An isoleucine sits on a loop of this target, offering a greasy patch just ahead of a helix rich in lysine and arginine. The target is a thioredoxin family protein from a Candidatus Lokiarchaeota archaeon, and the binder is a helical minibinder of 92 residues.

Target sequence: MVLILIKDDPENICAKCCKTIQVIDRMMEEIAEFKDKVEIIYKDTSSKENNGKYRNLERPVVIINDGVFSEGHVPIIKKLSRELFTILKKS

Starting binder: NSAEKEIDKFFEQFENIEDLEDLVDHMEQYGISEKEAEKYLDDDEGFLEKHASALAQLMQEQFGLPPTRRNKRLFARKYLRAVRRLRRLRRQ

Structure prediction before any mutation:
Amino acid sequence: MVLILIKDDPENICAKCCKTIQVIDRMMEEIAEFKDKVEIIYKDTSSKENNGKYRNLERPVVIINDGVFSEGHVPIIKKLSRELFTILKKS
Amino acid sequence: NSAEKEIDKFFEQFENIEDLEDLVDHMEQYGISEKEAEKYLDDDEGFLEKHASALAQLMQEQFGLPPTRRNKRLFARKYLRAVRRLRRLRRQ
Repeated sequence: MVLILIKDDPENICAKCCKTIQVIDRMMEEIAEFKDKVEIIYKDTSSKENNGKYRNLERPVVIINDGVFSEGHVPIIKKLSRELFTILKKS
Repeated sequence: NSAEKEIDKFFEQFENIEDLEDLVDHMEQYGISEKEAEKYLDDDEGFLEKHASALAQLMQEQFGLPPTRRNKRLFARKYLRAVRRLRRLRRQ
């Protein structure tokens, strides 16, 4: 499964986007079950995702496969990891 | 009133017991346990004074907001209401 984070550009990255990267990285380090099953993809403001389907959403935008998990705030990691486990259980 | 909107938007994601327990677990990362918050359910100023540093860190990290007393109070009041709501739902 794929988790996409749409974030600000590196030269103008906001505190919420920075913290979201840190939180996702820590989740991937702490939960070994995700290592080979969850692919993390970072996108910025130049991406077709940011300029297309998700253009009206507030960054950071966290997308799991084709569904928006959260927008405009740092995700709550217990909620995010639970959603990822639910998807893994169904596959 | 941009800060209030940011904080309100954050609290919209916590509707049921599971969500509210996730919120409480999140606050424990800043050193604020549920048990600690329960001491201040009727005393948001006391909560603000006791946990000023944790609330300041949360304002900057979670919201990207200046850690003014006003911003910290807005969050503290909403959080204590959420803890009160969690306790009420558990009794049902």

Every structure here is computed, and designs are judged by prediction, with no affinity measured. Each design edits the incumbent, the best binder so far.

## Glutamine at 22

What does Asp22 to Gln do in the binder's second helix? The aspartate lies against the target's Lys79 and forms a salt bridge with its Arg82. Computed binding goes down, and the binder's placement becomes uncertain. A neutral amide probably suits this positive patch less well.

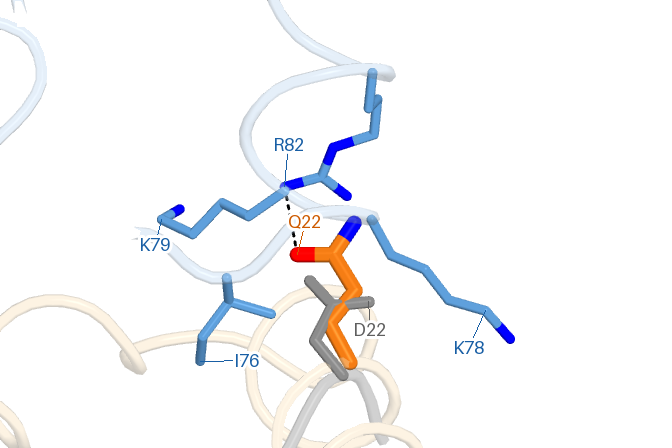
Asp22 to Gln near the target's Lys78, Lys79 and Arg82, with the old side chain gray, the new one orange and target residues blue. In every panel, a dashed line is a polar contact in that particular model; the description keeps to bonds found in a majority of the models.

## Arginines at 6 and 18

What if the binder takes Glu6 to Arg and Glu18 to Arg? Glu6, in the first helix, pairs with the target's Lys16 but sits near its Glu58, while Glu18, in the second, pairs with its Arg82. The modelled interaction is about as strong as before. Arg6 now pairs with Glu58 but approaches Lys16, and Arg18 meets a like charge in Arg82. Fresh packing on the target's Glu71, His73 and Lys79 may offset the repulsion.

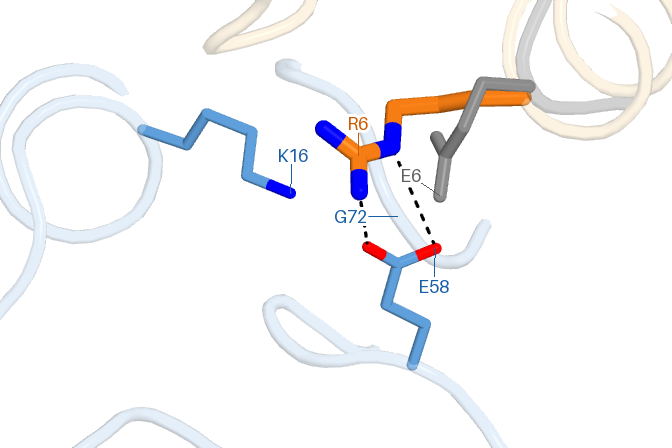
Glu6 to Arg by the target's Lys16, Glu58 and Gly72, with the old binder laid onto the new pose.

## Histidine at 9

How does Lys9 to His fare in the binder's first helix? The lysine only grazes the target's Glu71. Computed binding holds steady. The histidine brushes the target's Glu71 and His73, apparently trading one marginal contact for another.

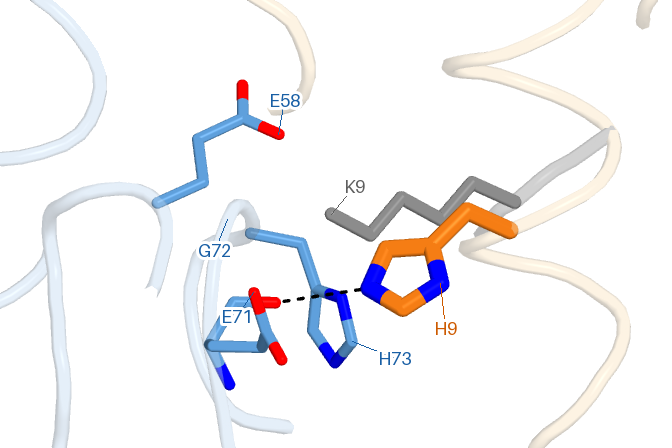
Lys9 to His near the target's Glu71 and His73.

## Valines at 60 and 61

What comes of Gln60 to Val and Glu61 to Val in the binder's fourth helix? Gln60 skims the target's Ala15, and Glu61 forms a salt bridge with its Lys19. The modelled interaction hardly changes. Val60 stays peripheral, while Val61 rests on Ala15 and Lys19, so nonpolar contact may substitute for the charge pair.

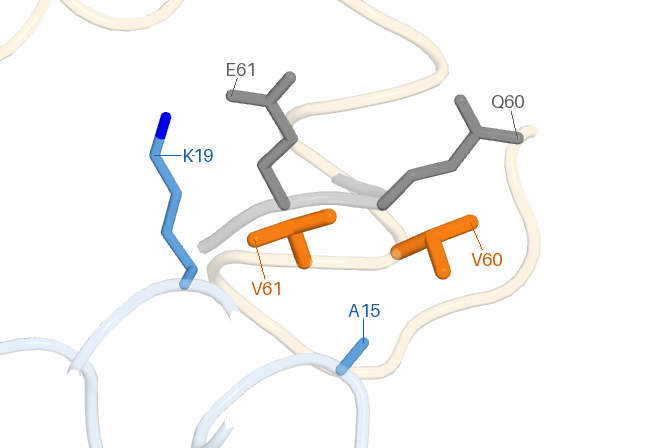
Gln60 to Val and Glu61 to Val beside the target's Ala15 and Lys19.

## The acids at 22 and 25

What about Asp22 to Glu with Asp25 to Ala? These binder aspartates pair with the target's Arg82 and Lys78, respectively. The modelled interaction gets weaker, with no reliable placement. Glutamate keeps the charge but reaches farther, and alanine cannot form a salt bridge, so either could be responsible.

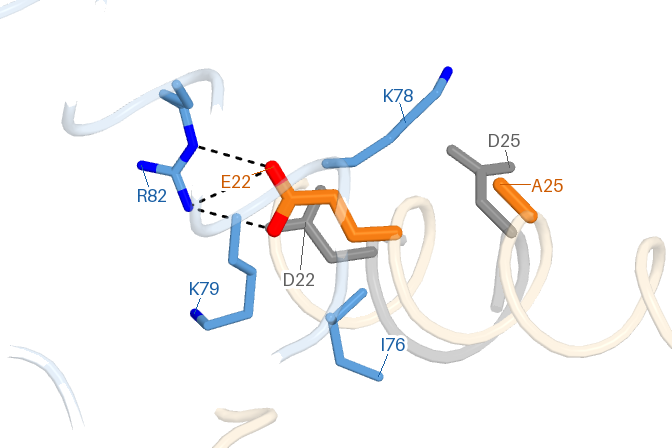
Asp22 to Glu and Asp25 to Ala facing the target's Lys78, Lys79 and Arg82.

## Isoleucine at 6, tyrosine at 18

What follows from Glu6 to Ile and Glu18 to Tyr? The binder's Glu6 lies between the target's Lys16 and Glu58, and its Glu18 pairs with the target's Arg82. Computed binding goes up, and this design becomes the incumbent. Ile6 leans on Glu58, while Tyr18 only brushes Arg82.

The binder's Lys9, Phe10 and Gln13 gain packing on the target's Glu71, His73 and Lys79, though its Asp22 slips off Lys79. The arginine pair brought those same gains, so they cannot be the whole explanation. Neutral side chains may help by avoiding like charges, but neither edit is isolated.

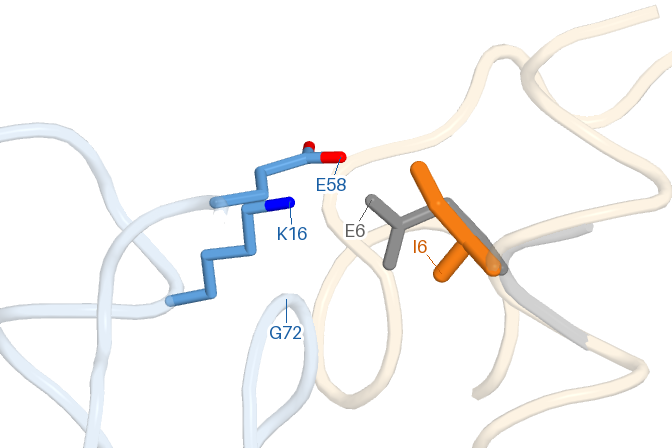
Glu6 to Ile by the target's Lys16, Glu58 and Gly72, with the old binder laid onto the new pose.

## Rings at 23 and 61

Do Leu23 to Phe and Glu61 to Trp matter? The binder's Leu23, in the second helix, grazes the target's Ile76, and its Glu61 now only skirts the target's Lys16, Lys19 and Val74. Computed binding stays level. Phe23 settles on Ile76 and Trp61 on Lys19, but the binder's Asp19 loses its salt bridge to the target's Lys79, perhaps cancelling the benefit.

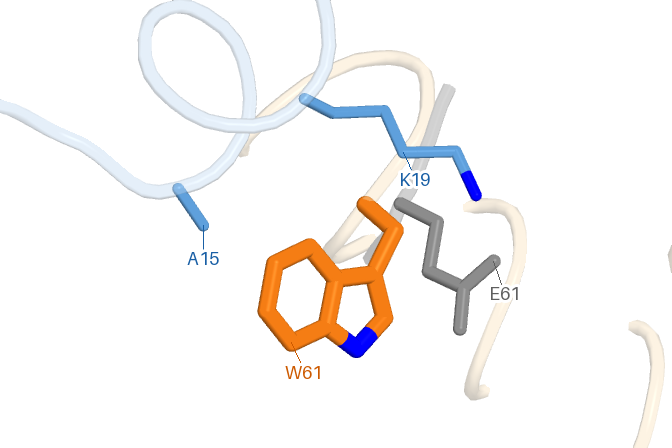
Glu61 to Trp beside the target's Ala15 and Lys19.

## Neighbours at 61 and 62

What happens with Glu61 to Gln and Gln62 to Tyr? The binder's Glu61 is marginal, whereas its Gln62 hydrogen-bonds to the backbone of the target's Val74, partly through its own backbone. The modelled interaction gets much weaker, and the pose is unresolved. A bulky ring may obstruct that close approach, though the edits are not separated.

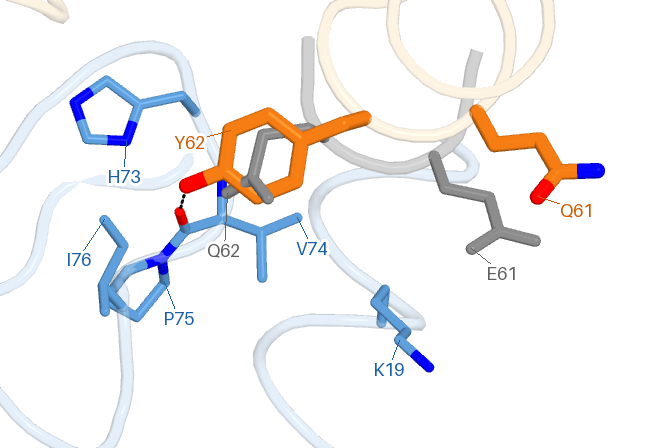
Glu61 to Gln and Gln62 to Tyr near the target's Lys19, His73 and Val74.

## Positions 9 and 13

How do Lys9 to Asn and Gln13 to Tyr play out in the binder's first helix? Lys9 now forms a salt bridge with the target's Glu71, and Gln13 meets its Lys79 through packing and a backbone hydrogen bond. Down goes computed binding, leaving the pose in doubt. Asparagine gives up the charge pair, and tyrosine may fit poorly.

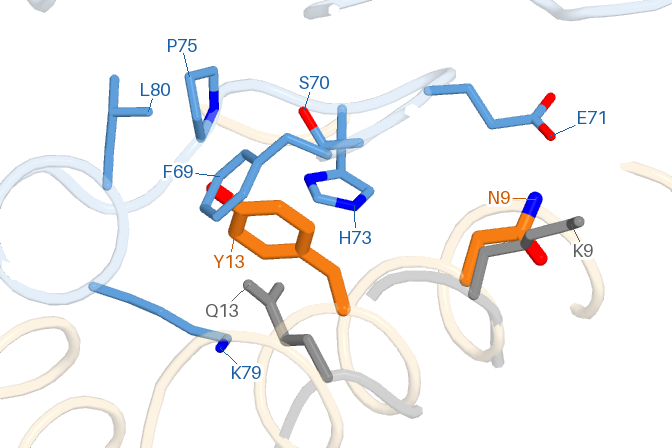
Lys9 to Asn and Gln13 to Tyr, laid onto the earlier pose near the target's Glu71, His73 and Lys79.

## Positions 9 and 64

And Lys9 to Tyr with Gly64 to Gln? The binder's Lys9 pairs with the target's Glu71, while Gly64, in a binder loop, lies just within reach of the target's Lys16. Computed binding drops sharply, and no dependable pose emerges. Besides the lost charge, the loop may need a backbone shape that glycine adopts most easily.

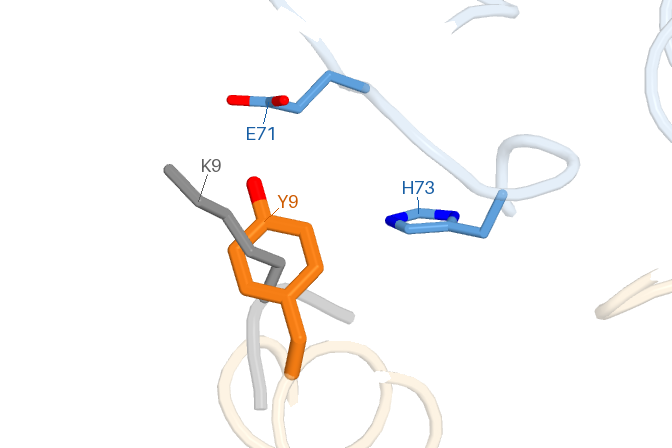
Lys9 to Tyr by the target's Glu71 and His73.

## Positions 18 and 61

Where do Tyr18 to Glu and Glu61 to Tyr lead? Both binder residues make only glancing contact, Tyr18 with the target's Arg82 and Glu61 around its Lys19. The modelled interaction gets weaker, and the arrangement is uncertain. Since tryptophan was tolerated at 61, undoing Tyr18 is a plausible cause, but these faint contacts do not explain the result.

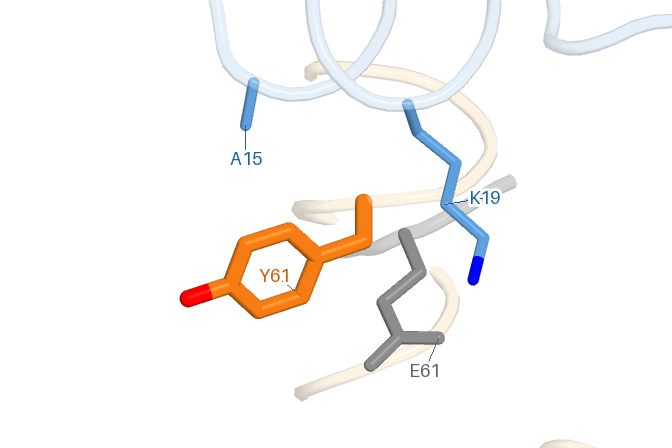
Glu61 to Tyr beside the target's Ala15 and Lys19.

## Threonine at 6

What is the effect of Ile6 to Thr? The binder's isoleucine rests on the target's Glu58. Computed binding is essentially unchanged, so Ile6 stays. Threonine hydrogen-bonds to Glu58 instead, suggesting that a polar contact serves here as well as a greasy one.

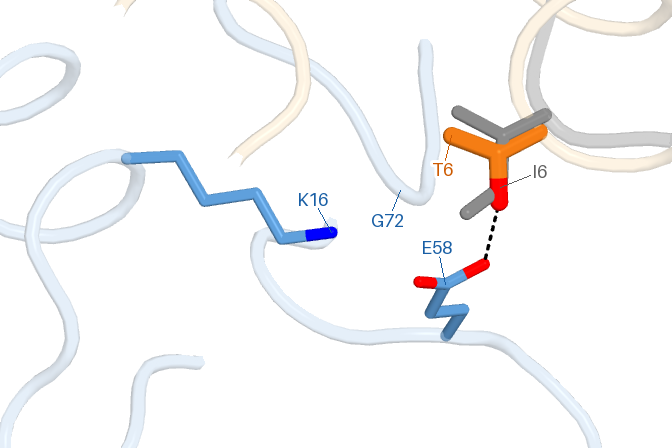
Ile6 to Thr near the target's Lys16, Glu58 and Gly72.

## Positions 13 and 22

What do Gln13 to Asp and Asp22 to Gly bring? The binder's Gln13 contacts the target's Lys79, while its Asp22 lies on the target's Lys78 and pairs with Arg82. The result is a weaker modelled interaction without a trustworthy pose. Glycine removes the salt bridge and tends to loosen helices, which could hide whatever Asp13 does.

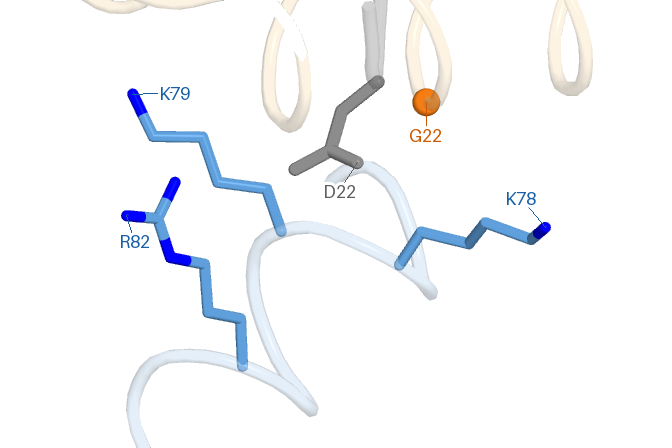
Asp22 to Gly facing the target's Lys78, Lys79 and Arg82.

## Positions 10 and 61

How does the binder respond to Phe10 to Lys and Glu61 to Ala? Phe10, in the first helix, covers the target's His73 and Ile76, while Glu61 hardly reaches the target. Computed binding falls steeply, and the binder has no clear placement. Position 61 has accepted other residues, so replacing the nonpolar ring with a charge is the likelier cause.

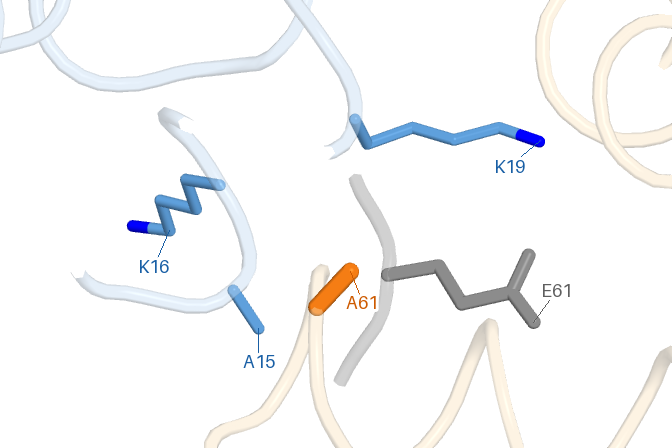
Glu61 to Ala near the target's Ala15, Lys16 and Lys19.

## Positions 22 and 64

What of Asp22 to Ser with Gly64 to Arg? The binder's Asp22 pairs with the target's Arg82, and its Gly64 grazes the target's Lys16. The modelled interaction becomes far weaker, with the pose unsettled. Serine forfeits the salt bridge, and arginine may both strain the loop and repel Lys16.

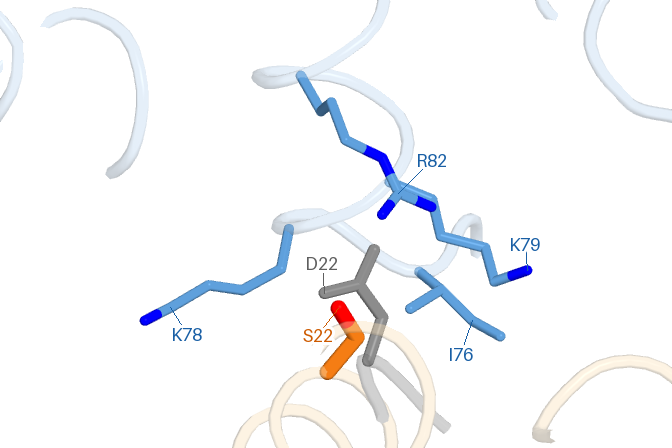
Asp22 to Ser facing the target's Lys78, Lys79 and Arg82.

## Serine at 62

What does Gln62 to Ser do alone? The binder's glutamine hydrogen-bonds to the backbone of the target's Val74. The modelled interaction gets stronger, making this the new incumbent. Ser62 keeps just the backbone-to-backbone bond, and the binder's Asp19 and Asp22 gain packing on the target's Lys79. The smaller side chain may let the binder seat more comfortably.

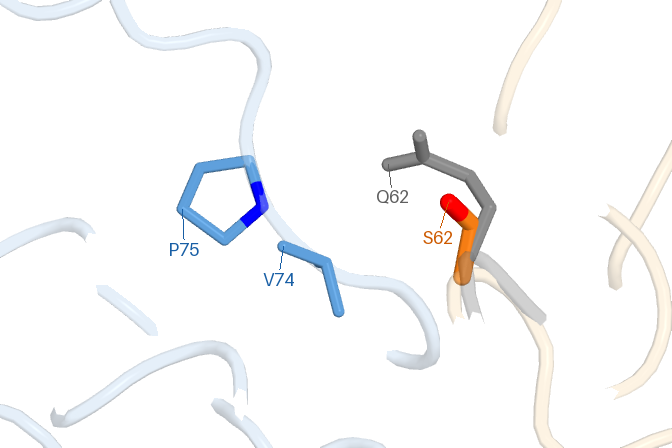
Gln62 to Ser beside the target's Val74 and Pro75.

## Positions 25 and 62

What results from Asp25 to Pro and Ser62 to Lys? The binder's Asp25 pairs with the target's Lys78, and its Ser62 bonds to the backbone of the target's Val74. Computed binding goes down a long way, and the pose cannot be trusted. Proline removes a charge and probably distorts the helix, while lysine may crowd the backbone contact.

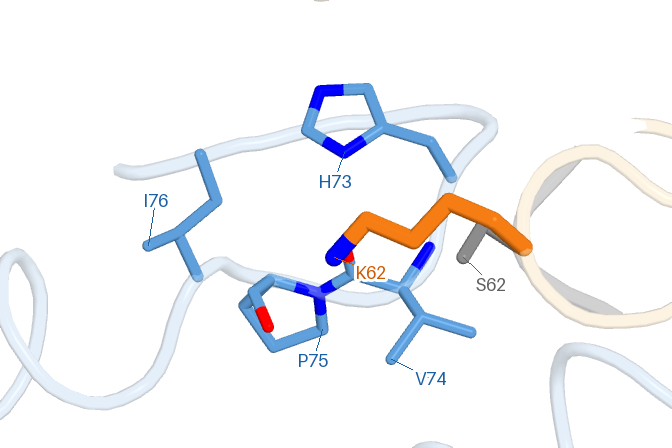
Ser62 to Lys, laid onto the earlier pose near the target's His73, Val74 and Ile76.

## Positions 10 and 23

How about Phe10 to Asp and Leu23 to Ile? The binder's Phe10 lies on the target's His73 and Ile76, and its Leu23 skims that same isoleucine. A much weaker modelled interaction follows, with no convincing pose. The edit at 23 is conservative, so a charge against the greasy patch is again the main suspect.

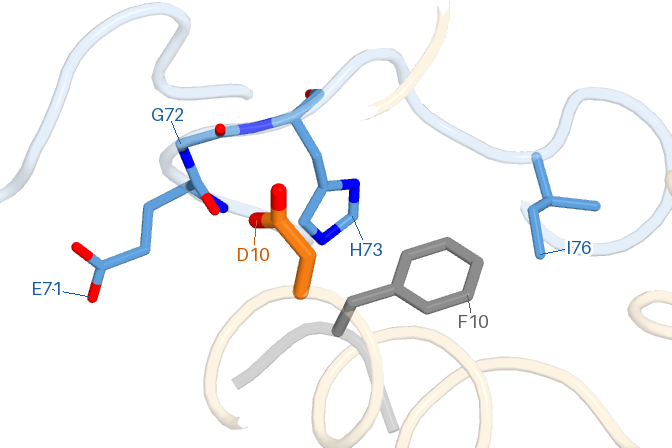
Phe10 to Asp, laid onto the earlier pose near the target's His73 and Ile76.

## Positions 13 and 14

What happens with Gln13 to Glu and Phe14 to Leu? The binder's Gln13 rests on the target's Lys79, and Phe14, in the adjoining binder loop, on the target's Ile76. Computed binding rises greatly, and both edits are kept.

Glu13 lies against the target's Ser70 and His73, and hydrogen-bonds to His73 and the backbone of Glu71, with a backbone hydrogen bond to Lys79 as well. Leu14 rests on Lys79. The binder's Leu23 and Tyr18 close on the target's Ile76 and Arg82, although its Asp19 loses the salt bridge to Lys79. The polar network and the repacking may both contribute, and the credit cannot be divided.

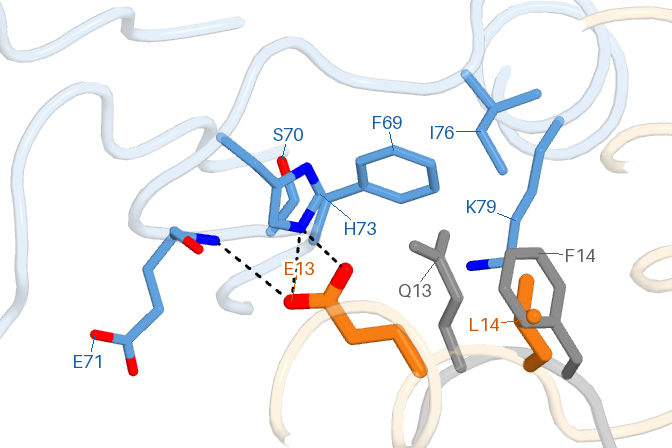
Gln13 to Glu and Phe14 to Leu among the target's Ser70, Glu71, His73, Ile76 and Lys79.

## What the target wants

That design is the best overall, with a confidently modelled interface and far stronger computed binding than the start. It carries Glu6 to Ile, Gln13 to Glu, Phe14 to Leu, Glu18 to Tyr and Gln62 to Ser.

Final binder: NSAEKIIDKFFEELENIYDLEDLVDHMEQYGISEKEAEKYLDDDEGFLEKHASALAQLMQESFGLPPTRRNKRLFARKYLRAVRRLRRLRRQ

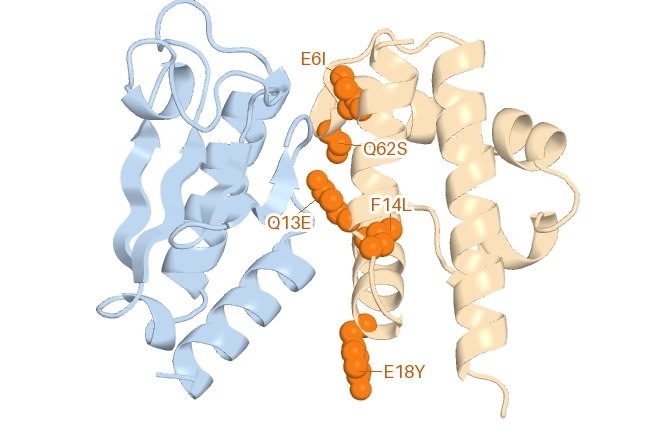
The final complex, with the target pale blue, the binder pale orange and side chains that differ from the start as orange spheres.

The predictions favor covering the target's Ile76 and His73 with nonpolar and aromatic side chains. The binder's Phe10 touches both, its Leu23 and His26 join in on Ile76, and its Phe63 on His73. They also favor acids facing the target's Lys78, Lys79 and Arg82, supplied by the binder's Asp19, Asp22 and Asp25, with Leu14 and Tyr18 packing alongside. Around the target's Glu71, the preferred binder has Lys9 for a salt bridge and Glu13 for hydrogen bonds, and a small serine at 62 suits the backbone contact with the target's Val74.

Binder positions 6 and 61 appear more forgiving. The predictions argue against replacing Asp22 and, from paired edits only, against a charge at 10, bulk at 62, proline at 25, or giving up Gly64 or the Lys9 salt bridge.